Single mutations in a nanobody designed against Csm2

The target is Csm2 from Enterococcus italicus, a small subunit of a type III-A CRISPR interference complex. The site is a mostly helical surface that mixes aromatic and aliphatic side chains with charged ones. The binder is a 116-residue nanobody, and residues are numbered sequentially along each chain, without an antibody numbering scheme. All structures and binding effects described here come from computation, not experiment.

Target sequence: MELAKTKTGEMIDLNFARKVVEENKRVKDNRGRQEIVLFNGLTTSKLRNLLELINHVYTKVYNSDDTTLSEDVRDELEYLKVKFAYESGREPAVRTFIEKTYVDKLVDVVLKKNTKKIFLDYCKYFEALVAYAKFYRMGD

Starting nanobody sequence: QLQLVESGGGLVQAGGSLRLSCTASGSAYLIGWFRQGPGKEREFVAVISVLFGSTYYVDSVKGRFTISRDNAKNTLYLQMNSLKSEDTAVYYCAAATSLLTDEMYWGKGTRVTVSS

The two are predicted to dock like this:
């Protein structure tokens, strides 16, 4: 998987997904209880609209025999960028998540390369981020 | 709703091997193993995605542990090789049925003790 590199030259891959979630984990004292906070309060419910759209587009691409992305899929990816901007404005935790993980900027990489493989790699990266977020919260 | 039953824990000498099993009562999107050592917080060990077949490992077990799944039996395995005393823990099978919810389902755990 080779989606892109960070400004410091680190590859954005599944190992980076683990590292960036781990680096954005804090332990917060909540009235005598310690709890794990990710990305200043990120939860799955705060990402729900983004996850629903990504899952919808994934289903279309996965079931296609084409090696490139259809115009319909490309239009939905452009809309996903609009959704990232909208959710960032509404939820500080979502903004922090997007900024630290590059999930919005990586959509431009997918659109530029225009292959099924790169889109599926993007989906794997996004899945890894959510999976690690779940693992580090341990069901909270 | 989702029921997870672990087996295969036991006492083993350092350098030895064990294989853990987890039988699930239904489908899961992510399924894997977590562990809790004495006086420690529960940590993930290895997880597999049903959709992509992606595997995720904590760094301390990478190269020593292998997660695998038998879809026909709805059974998850954790092959643990080159065991160390630091691997001593209660191992829990855990699953998420959706990326869209925060819910996780847990088994009751199986104890692994690694003697030096």
């Amino acid at each position: 998987m080779e989606l892109a590199k960070t400004k410091t030259g680190e590859m954005i891959d599944l190992n980076f997904a683990r590292k960036v979630v781990e680096e954005n984990k804090r332990v917060k004292d909540n009235r005598g209880r310690q709890e794990i906070v990710l990305f200043n309060g990120l939860t799955t419910s705060k990402l729900r609209n983004l996850l629903e759209l990504i899952n919808h587009v994934y289903t279309k691409v996965y079931n296609s025999d084409d090696t490139t992305l259809s115009e319909d899929v490309r239009d939905e990816l452009e809309y996903l960028k609009v959704k990232f901007a909208y959710e960032s404005g509404r939820e500080p935790a979502v903004r922090t998540f997007i900024e630290k993980t590059y999930v919005d900027k990586l959509v431009d990489v997918v659109l530029k390369k225009n292959t099924k493989k790169i889109f599926l790699d993007y989906c794997k990266y996004f899945e890894a981020l959510v999976a690690y977020a779940k693992f580090y919260r341990m069901g909270d | 709703q989702l029921q997870l039953v672990e087996s295969g824990g036991g006492l083993v000498q350092a350098g030895g091997s064990l294989r853990l099993s987890c039988t699930a009562s239904g489908s899961a999107y992510l399924i894997g193993w977590f562990r809790q050592g004495p006086g420690k917080e529960r940590e993930f060990v290895a997880v597999i995605s049903v959709l992509f077949g992606s595997t995720y490992y904590v760094d301390s077990v990478k190269g020593r542990f292998t997660i695998s799944r038998d879809n026909a039996k709805n059974t998850l395995y954790l092959q643990m090789n080159s065991l160390k005393s630091e691997d001593t823990a209660v191992y829990y099978c855990a699953a998420a049925t959706s990326l869209l919810t925060d819910e996780m389902y847990w088994g009751k755990g199986t104890r692994v003790t690694v003697s030096s």

In the starting model, nanobody residues Tyr29, Ser49 and Tyr56 hydrogen-bond to target Glu127, while the nanobody's Phe34, Phe44 and Val47 gather around target Phe135. Each variant makes one mutation in the parent sequence, meaning the best nanobody up to that point.

For the variant with aspartate in place of Ser98, the predicted binding affinity declines. Ser98 lies in CDR3, the nanobody's third binding loop, and only grazes target Lys134. With aspartate, the model finds no reliable binding arrangement, so a nearby lysine is evidently not enough to make a negative charge useful here.

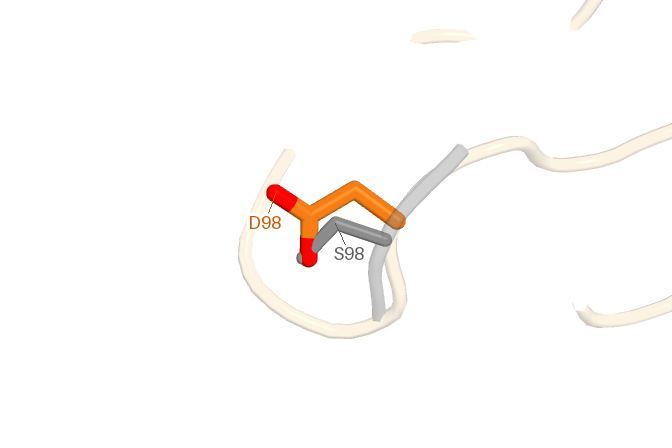
Aspartate in place of Ser98, with the old side chain gray and the new one orange; target residues, blue in the close-ups, are too distant to appear here. The close-ups each come from a single predicted structure, whose polar contacts are dashed; the description keeps to bonds found in a majority of the models.

In the variant with serine in place of Thr101, the binder's modelled hold on the target is weaker. Thr101, also in CDR3, hydrogen-bonds through its backbone to target Lys134. Serine could make the same bond, yet the variant cannot be placed with confidence, which suggests that threonine's branched side chain helps shape the loop.

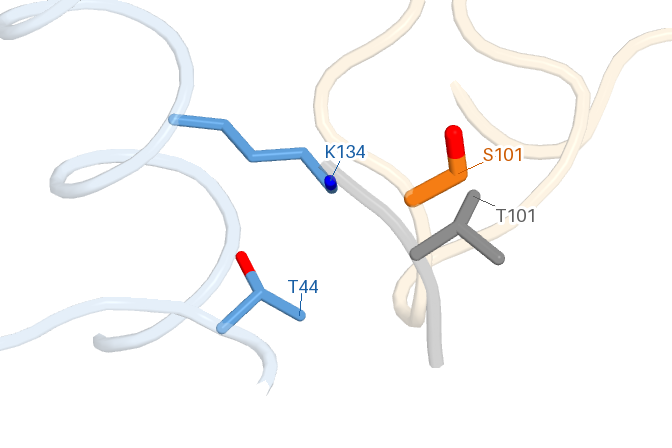
Serine in place of Thr101, with target Thr44 and Lys134.

Against the target, tryptophan in place of Ser98 makes for a much worse predicted binder. Serine's light contact with target Lys134 gives way to an uncertain complex. Since both aspartate and tryptophan fare poorly, this part of the loop may need a small, neutral residue.

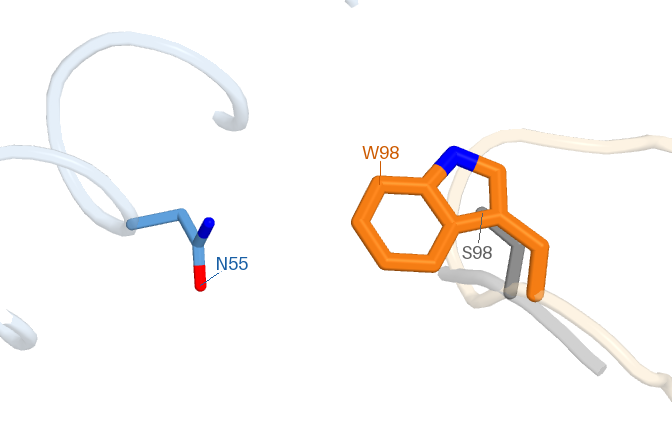
Tryptophan in place of Ser98, with target Asn55.

Applied to the parent sequence, phenylalanine in place of Leu51 probably disfavors binding in the model. This leucine, in the nanobody's CDR2 loop, rests against target Tyr58, and the larger ring also reaches target Tyr62. The nanobody framework gains contacts with target Met138 and Asp140, but binder Asp102 loses its salt bridge to target Arg137. The ring may shift the nanobody at a cost that the added contacts do not repay.

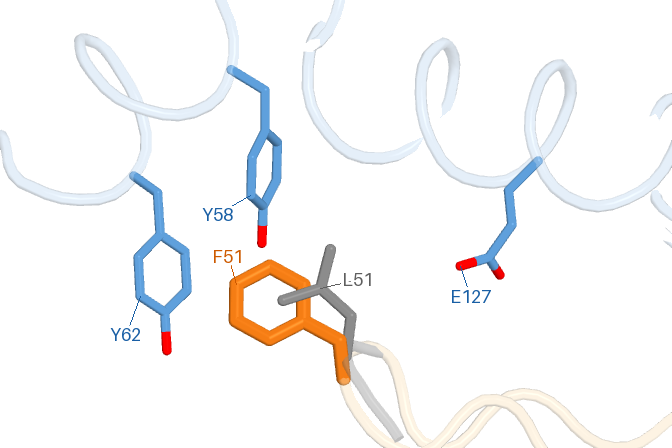
Phenylalanine in place of Leu51, with target Tyr58, Tyr62 and Glu127.

For the variant with tyrosine in place of Phe52, the computed affinity falls. Phe52 extends from CDR2 to sit among target Tyr58, Cys123, Lys124 and Glu127. Tyrosine adds only a hydroxyl, but no dependable complex emerges, perhaps because that group finds neither room nor a hydrogen-bonding partner.

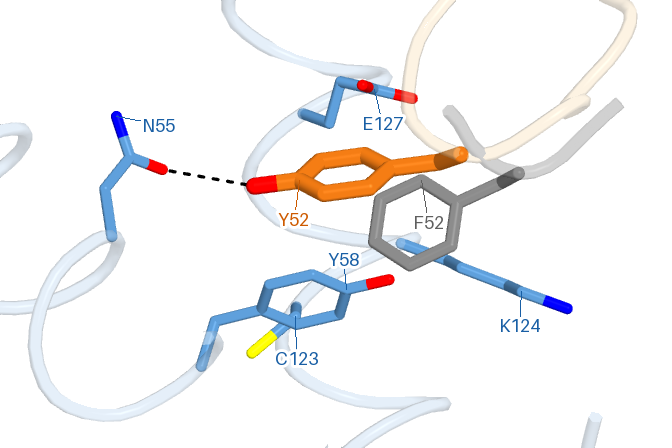
Tyrosine in place of Phe52, with target Asn55, Tyr58, Cys123, Lys124 and Glu127.

In the variant with isoleucine in place of Tyr56, the binder's hold is predicted to be weaker. The tyrosine hydrogen-bonds to target Glu127 and lies against target Ala128 and Tyr132, whereas the variant has no well-defined placement. Isoleucine is hydrophobic but lacks both the hydroxyl and the flat ring, and either loss could matter.

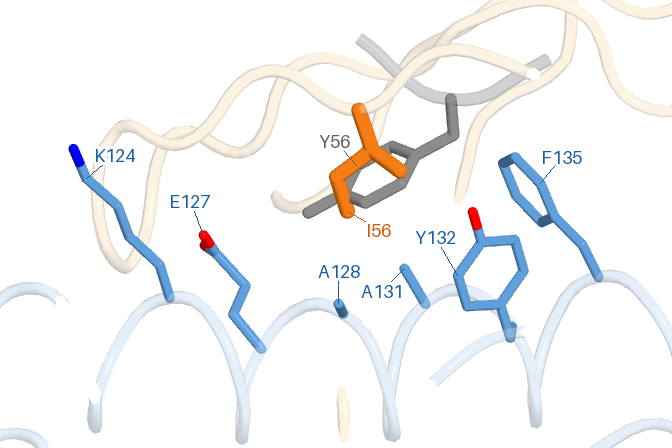
Isoleucine in place of Tyr56, with target residues including Glu127, Ala128 and Tyr132.

Against the target, phenylalanine in place of Leu100 is expected to make for a worse binder. Leu100, in CDR3, fits against the target's Leu51 and Glu52. With phenylalanine the binding geometry is unresolved, possibly because a broad, rigid ring cannot follow a surface that suits leucine.

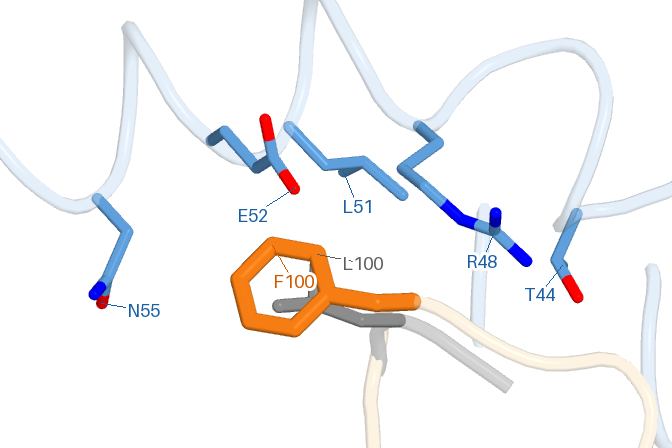
Phenylalanine in place of Leu100, with target residues including Arg48, Leu51 and Glu52.

Applied to the parent sequence, aspartate in place of Ser54 disfavors predicted binding. Ser54, in CDR2, brushes target Lys124 and Glu127, and the variant does not settle convincingly on the target. A plausible cause is repulsion between the new carboxylate and that glutamate.

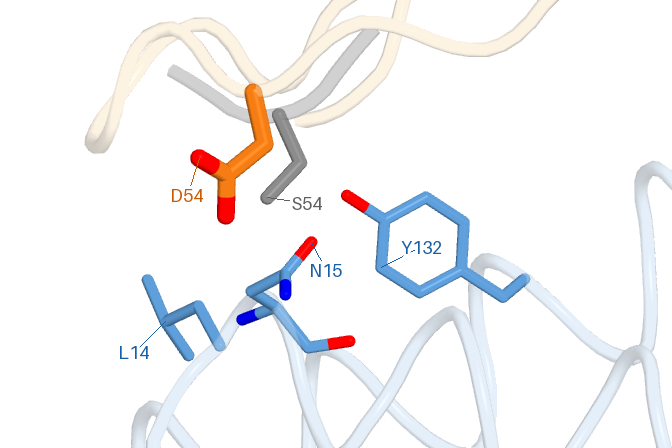
Aspartate in place of Ser54, with the old binder laid onto the new pose and target Leu14, Asn15 and Tyr132 drawn.

For the variant with threonine in place of Leu99, the modelled affinity declines sharply. Leu99 gives CDR3 a hydrophobic contact with target Val130, and without it no trustworthy arrangement is found. The shorter, more polar threonine probably cannot cover that valine.

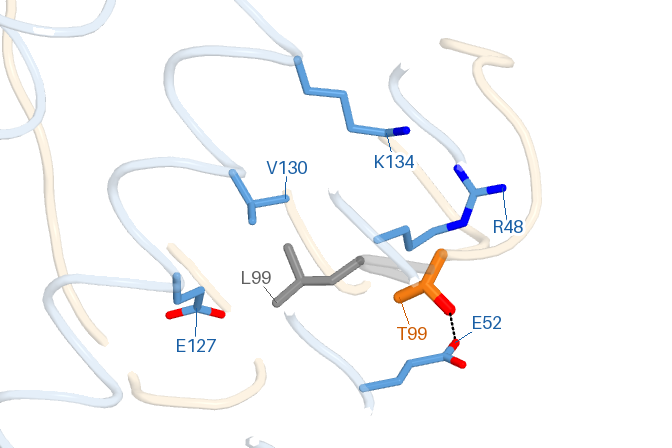
Threonine in place of Leu99, with target residues including Glu127, Val130 and Lys134.

In the variant with lysine in place of Tyr56, the binder's computed hold is far weaker. Lysine could in principle pair with target Glu127, the tyrosine's hydrogen-bonding partner, but the nanobody's position becomes uncertain. Together with the isoleucine result, this suggests that neither charge nor hydrophobicity alone can replace a ring bearing a hydroxyl. The starting design remains the parent sequence.

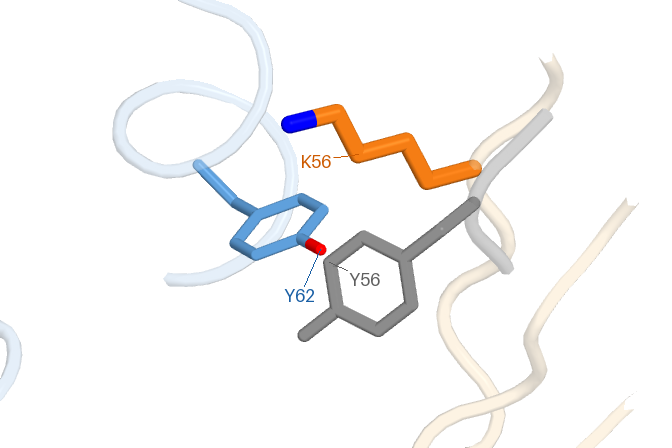
Lysine in place of Tyr56, with the old binder laid onto the new pose and target Tyr62 drawn.

Against the target, leucine in place of Ala96 makes for a much better predicted binder. Alanine, at the base of CDR3, scarcely reaches target Lys134, whereas leucine packs against it. The same lysine gains a backbone hydrogen bond from binder Leu99 and a salt bridge with binder Asp102, and Leu99 also comes to rest on target Glu127. In exchange, binder Asp102 loses its hydrogen bond to the backbone of target Thr44, and binder Trp106 leaves target Met138. Lysine has a long hydrocarbon stem beneath its charge, and covering that stem may help organize the loop's polar groups around the tip. Leu96 enters the parent sequence.

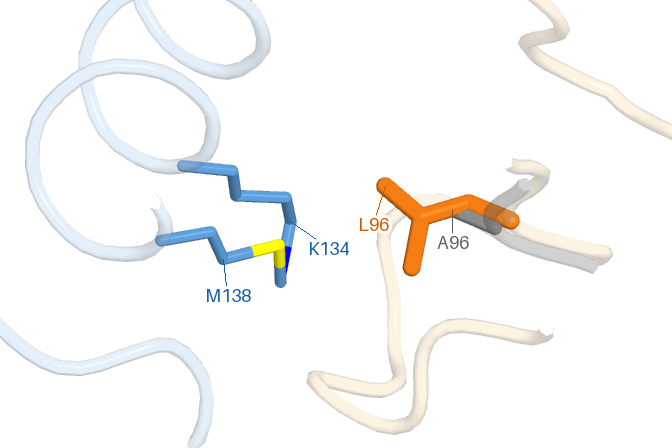
Leucine in place of Ala96, with target Lys134 and Met138.

Applied to the new parent sequence, isoleucine in place of Leu51 slightly favors binding in the model. Both isomers lie against target Tyr58 and no other contact changes, so the contacts do not explain the small gain. Ile51 is carried forward with Leu96.

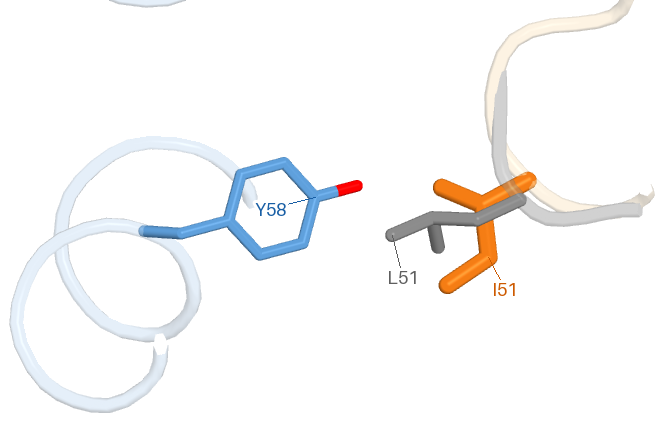
Isoleucine in place of Leu51, with target Tyr58.

For the variant with threonine in place of Ser54, the predicted affinity improves. In the current parent sequence, serine makes glancing contact with target Leu14, Lys124 and Glu127. Threonine skims only that leucine and glutamate, and binder Leu30 loses its contact with target Phe135. These changes offer no clear reason for the gain, although threonine, which is branched and lacks aspartate's charge, may steady CDR2. Thr54 is retained.

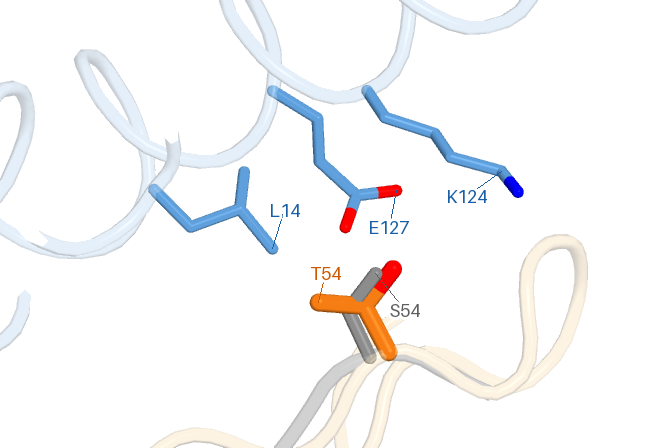
Threonine in place of Ser54, with target Leu14, Lys124 and Glu127.

In the variant with asparagine in place of Leu100, the binder's modelled hold is much weaker. At this stage Leu100 lies against target Arg48, Leu51 and Glu52 and makes a backbone hydrogen bond to the arginine. Asparagine keeps only the packing against that arginine. Some contacts form elsewhere, but binder Leu30, Ile51 and Phe52 part from target Ala131, Tyr58 and Cys123, respectively. Asparagine is close to leucine in size but polar, and the earlier phenylalanine is nonpolar but larger, so the position appears to need both the right shape and hydrophobicity. The parent sequence keeps its leucine.

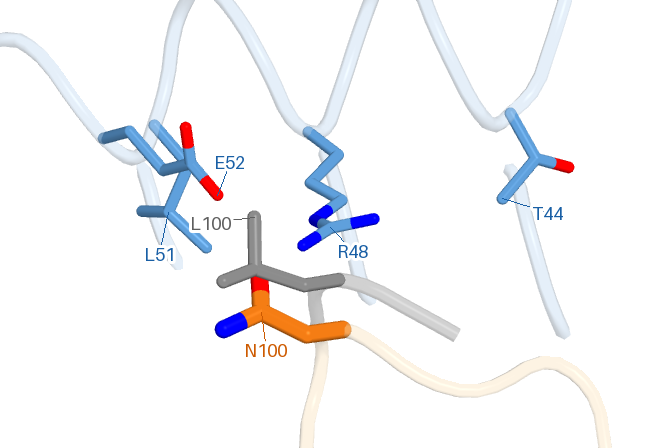
Asparagine in place of Leu100, with target Thr44, Arg48, Leu51 and Glu52.

Against the target, arginine in place of Tyr29 is predicted to make for a better binder. Tyr29, in the CDR1 loop, leans on target Glu127 and hydrogen-bonds to it. Arginine forms a salt bridge instead, and the neighboring binder Leu30 now packs against the same glutamate. The gain likely comes from giving this closely surrounded carboxylate a partner of opposite charge. Arg29 is kept.

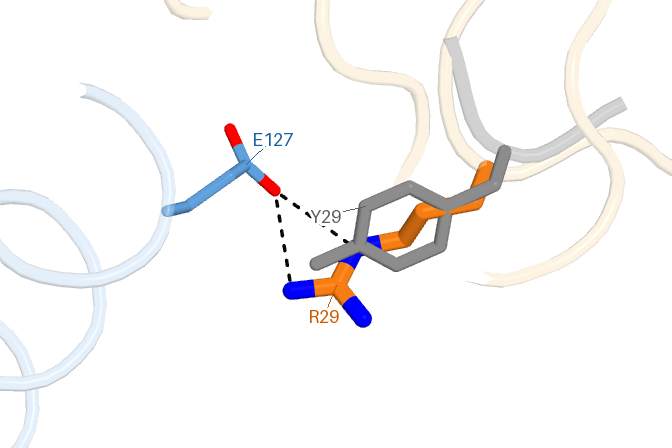
Arginine in place of Tyr29, with target Glu127.

The best design combines arginine in place of Tyr29, isoleucine in place of Leu51, threonine in place of Ser54 and leucine in place of Ala96. Its interface is modelled with confidence, and it is predicted to bind far better than the starting nanobody.

Final nanobody sequence: QLQLVESGGGLVQAGGSLRLSCTASGSARLIGWFRQGPGKEREFVAVISVIFGTTYYVDSVKGRFTISRDNAKNTLYLQMNSLKSEDTAVYYCAALTSLLTDEMYWGKGTRVTVSS

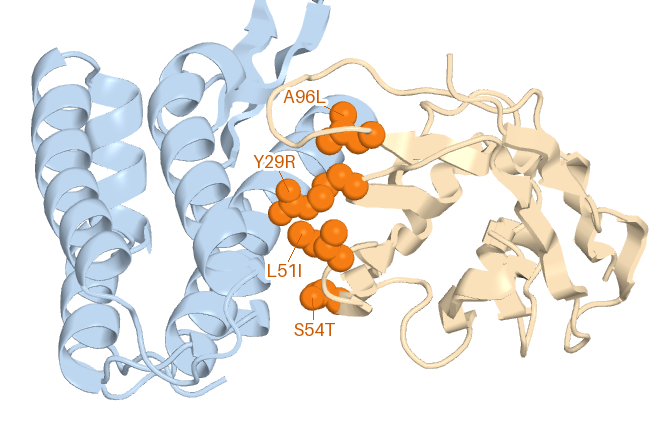
The whole final complex, with the target pale blue, the binder pale orange and the side chains that differ from the start shown as orange spheres.

The predictions favor a binder built around the target's Glu127 and Lys134. The glutamate is best served by a positive charge at binder position 29, along with hydrogen bonds from binder Ser49 and Tyr56. The lysine suits an aliphatic side chain long enough to reach it from binder position 96, supported by backbone hydrogen bonds from binder Leu99 and Thr101 and a salt bridge from binder Asp102. Nonpolar contacts surround these charges: binder Ile51 and Phe52 meet target Tyr58, binder Leu99 covers target Val130, and binder Leu100 sits by target Leu51. The nanobody's Phe44 and Val47 also cover target Phe135, although no variant tests them.

On the nanobody, the predictions also favor small, neutral residues at positions 54 and 98, with threonine preferred at the former and serine at the latter. They argue against aspartate at either position, tryptophan at 98, serine at 101, shorter polar replacements for Leu99 or Leu100, and phenylalanine at 100 or, less certainly, at 51. The binder's Phe52 and Tyr56 are best left as they are, the first as a plain ring and the second as a ring with a hydroxyl.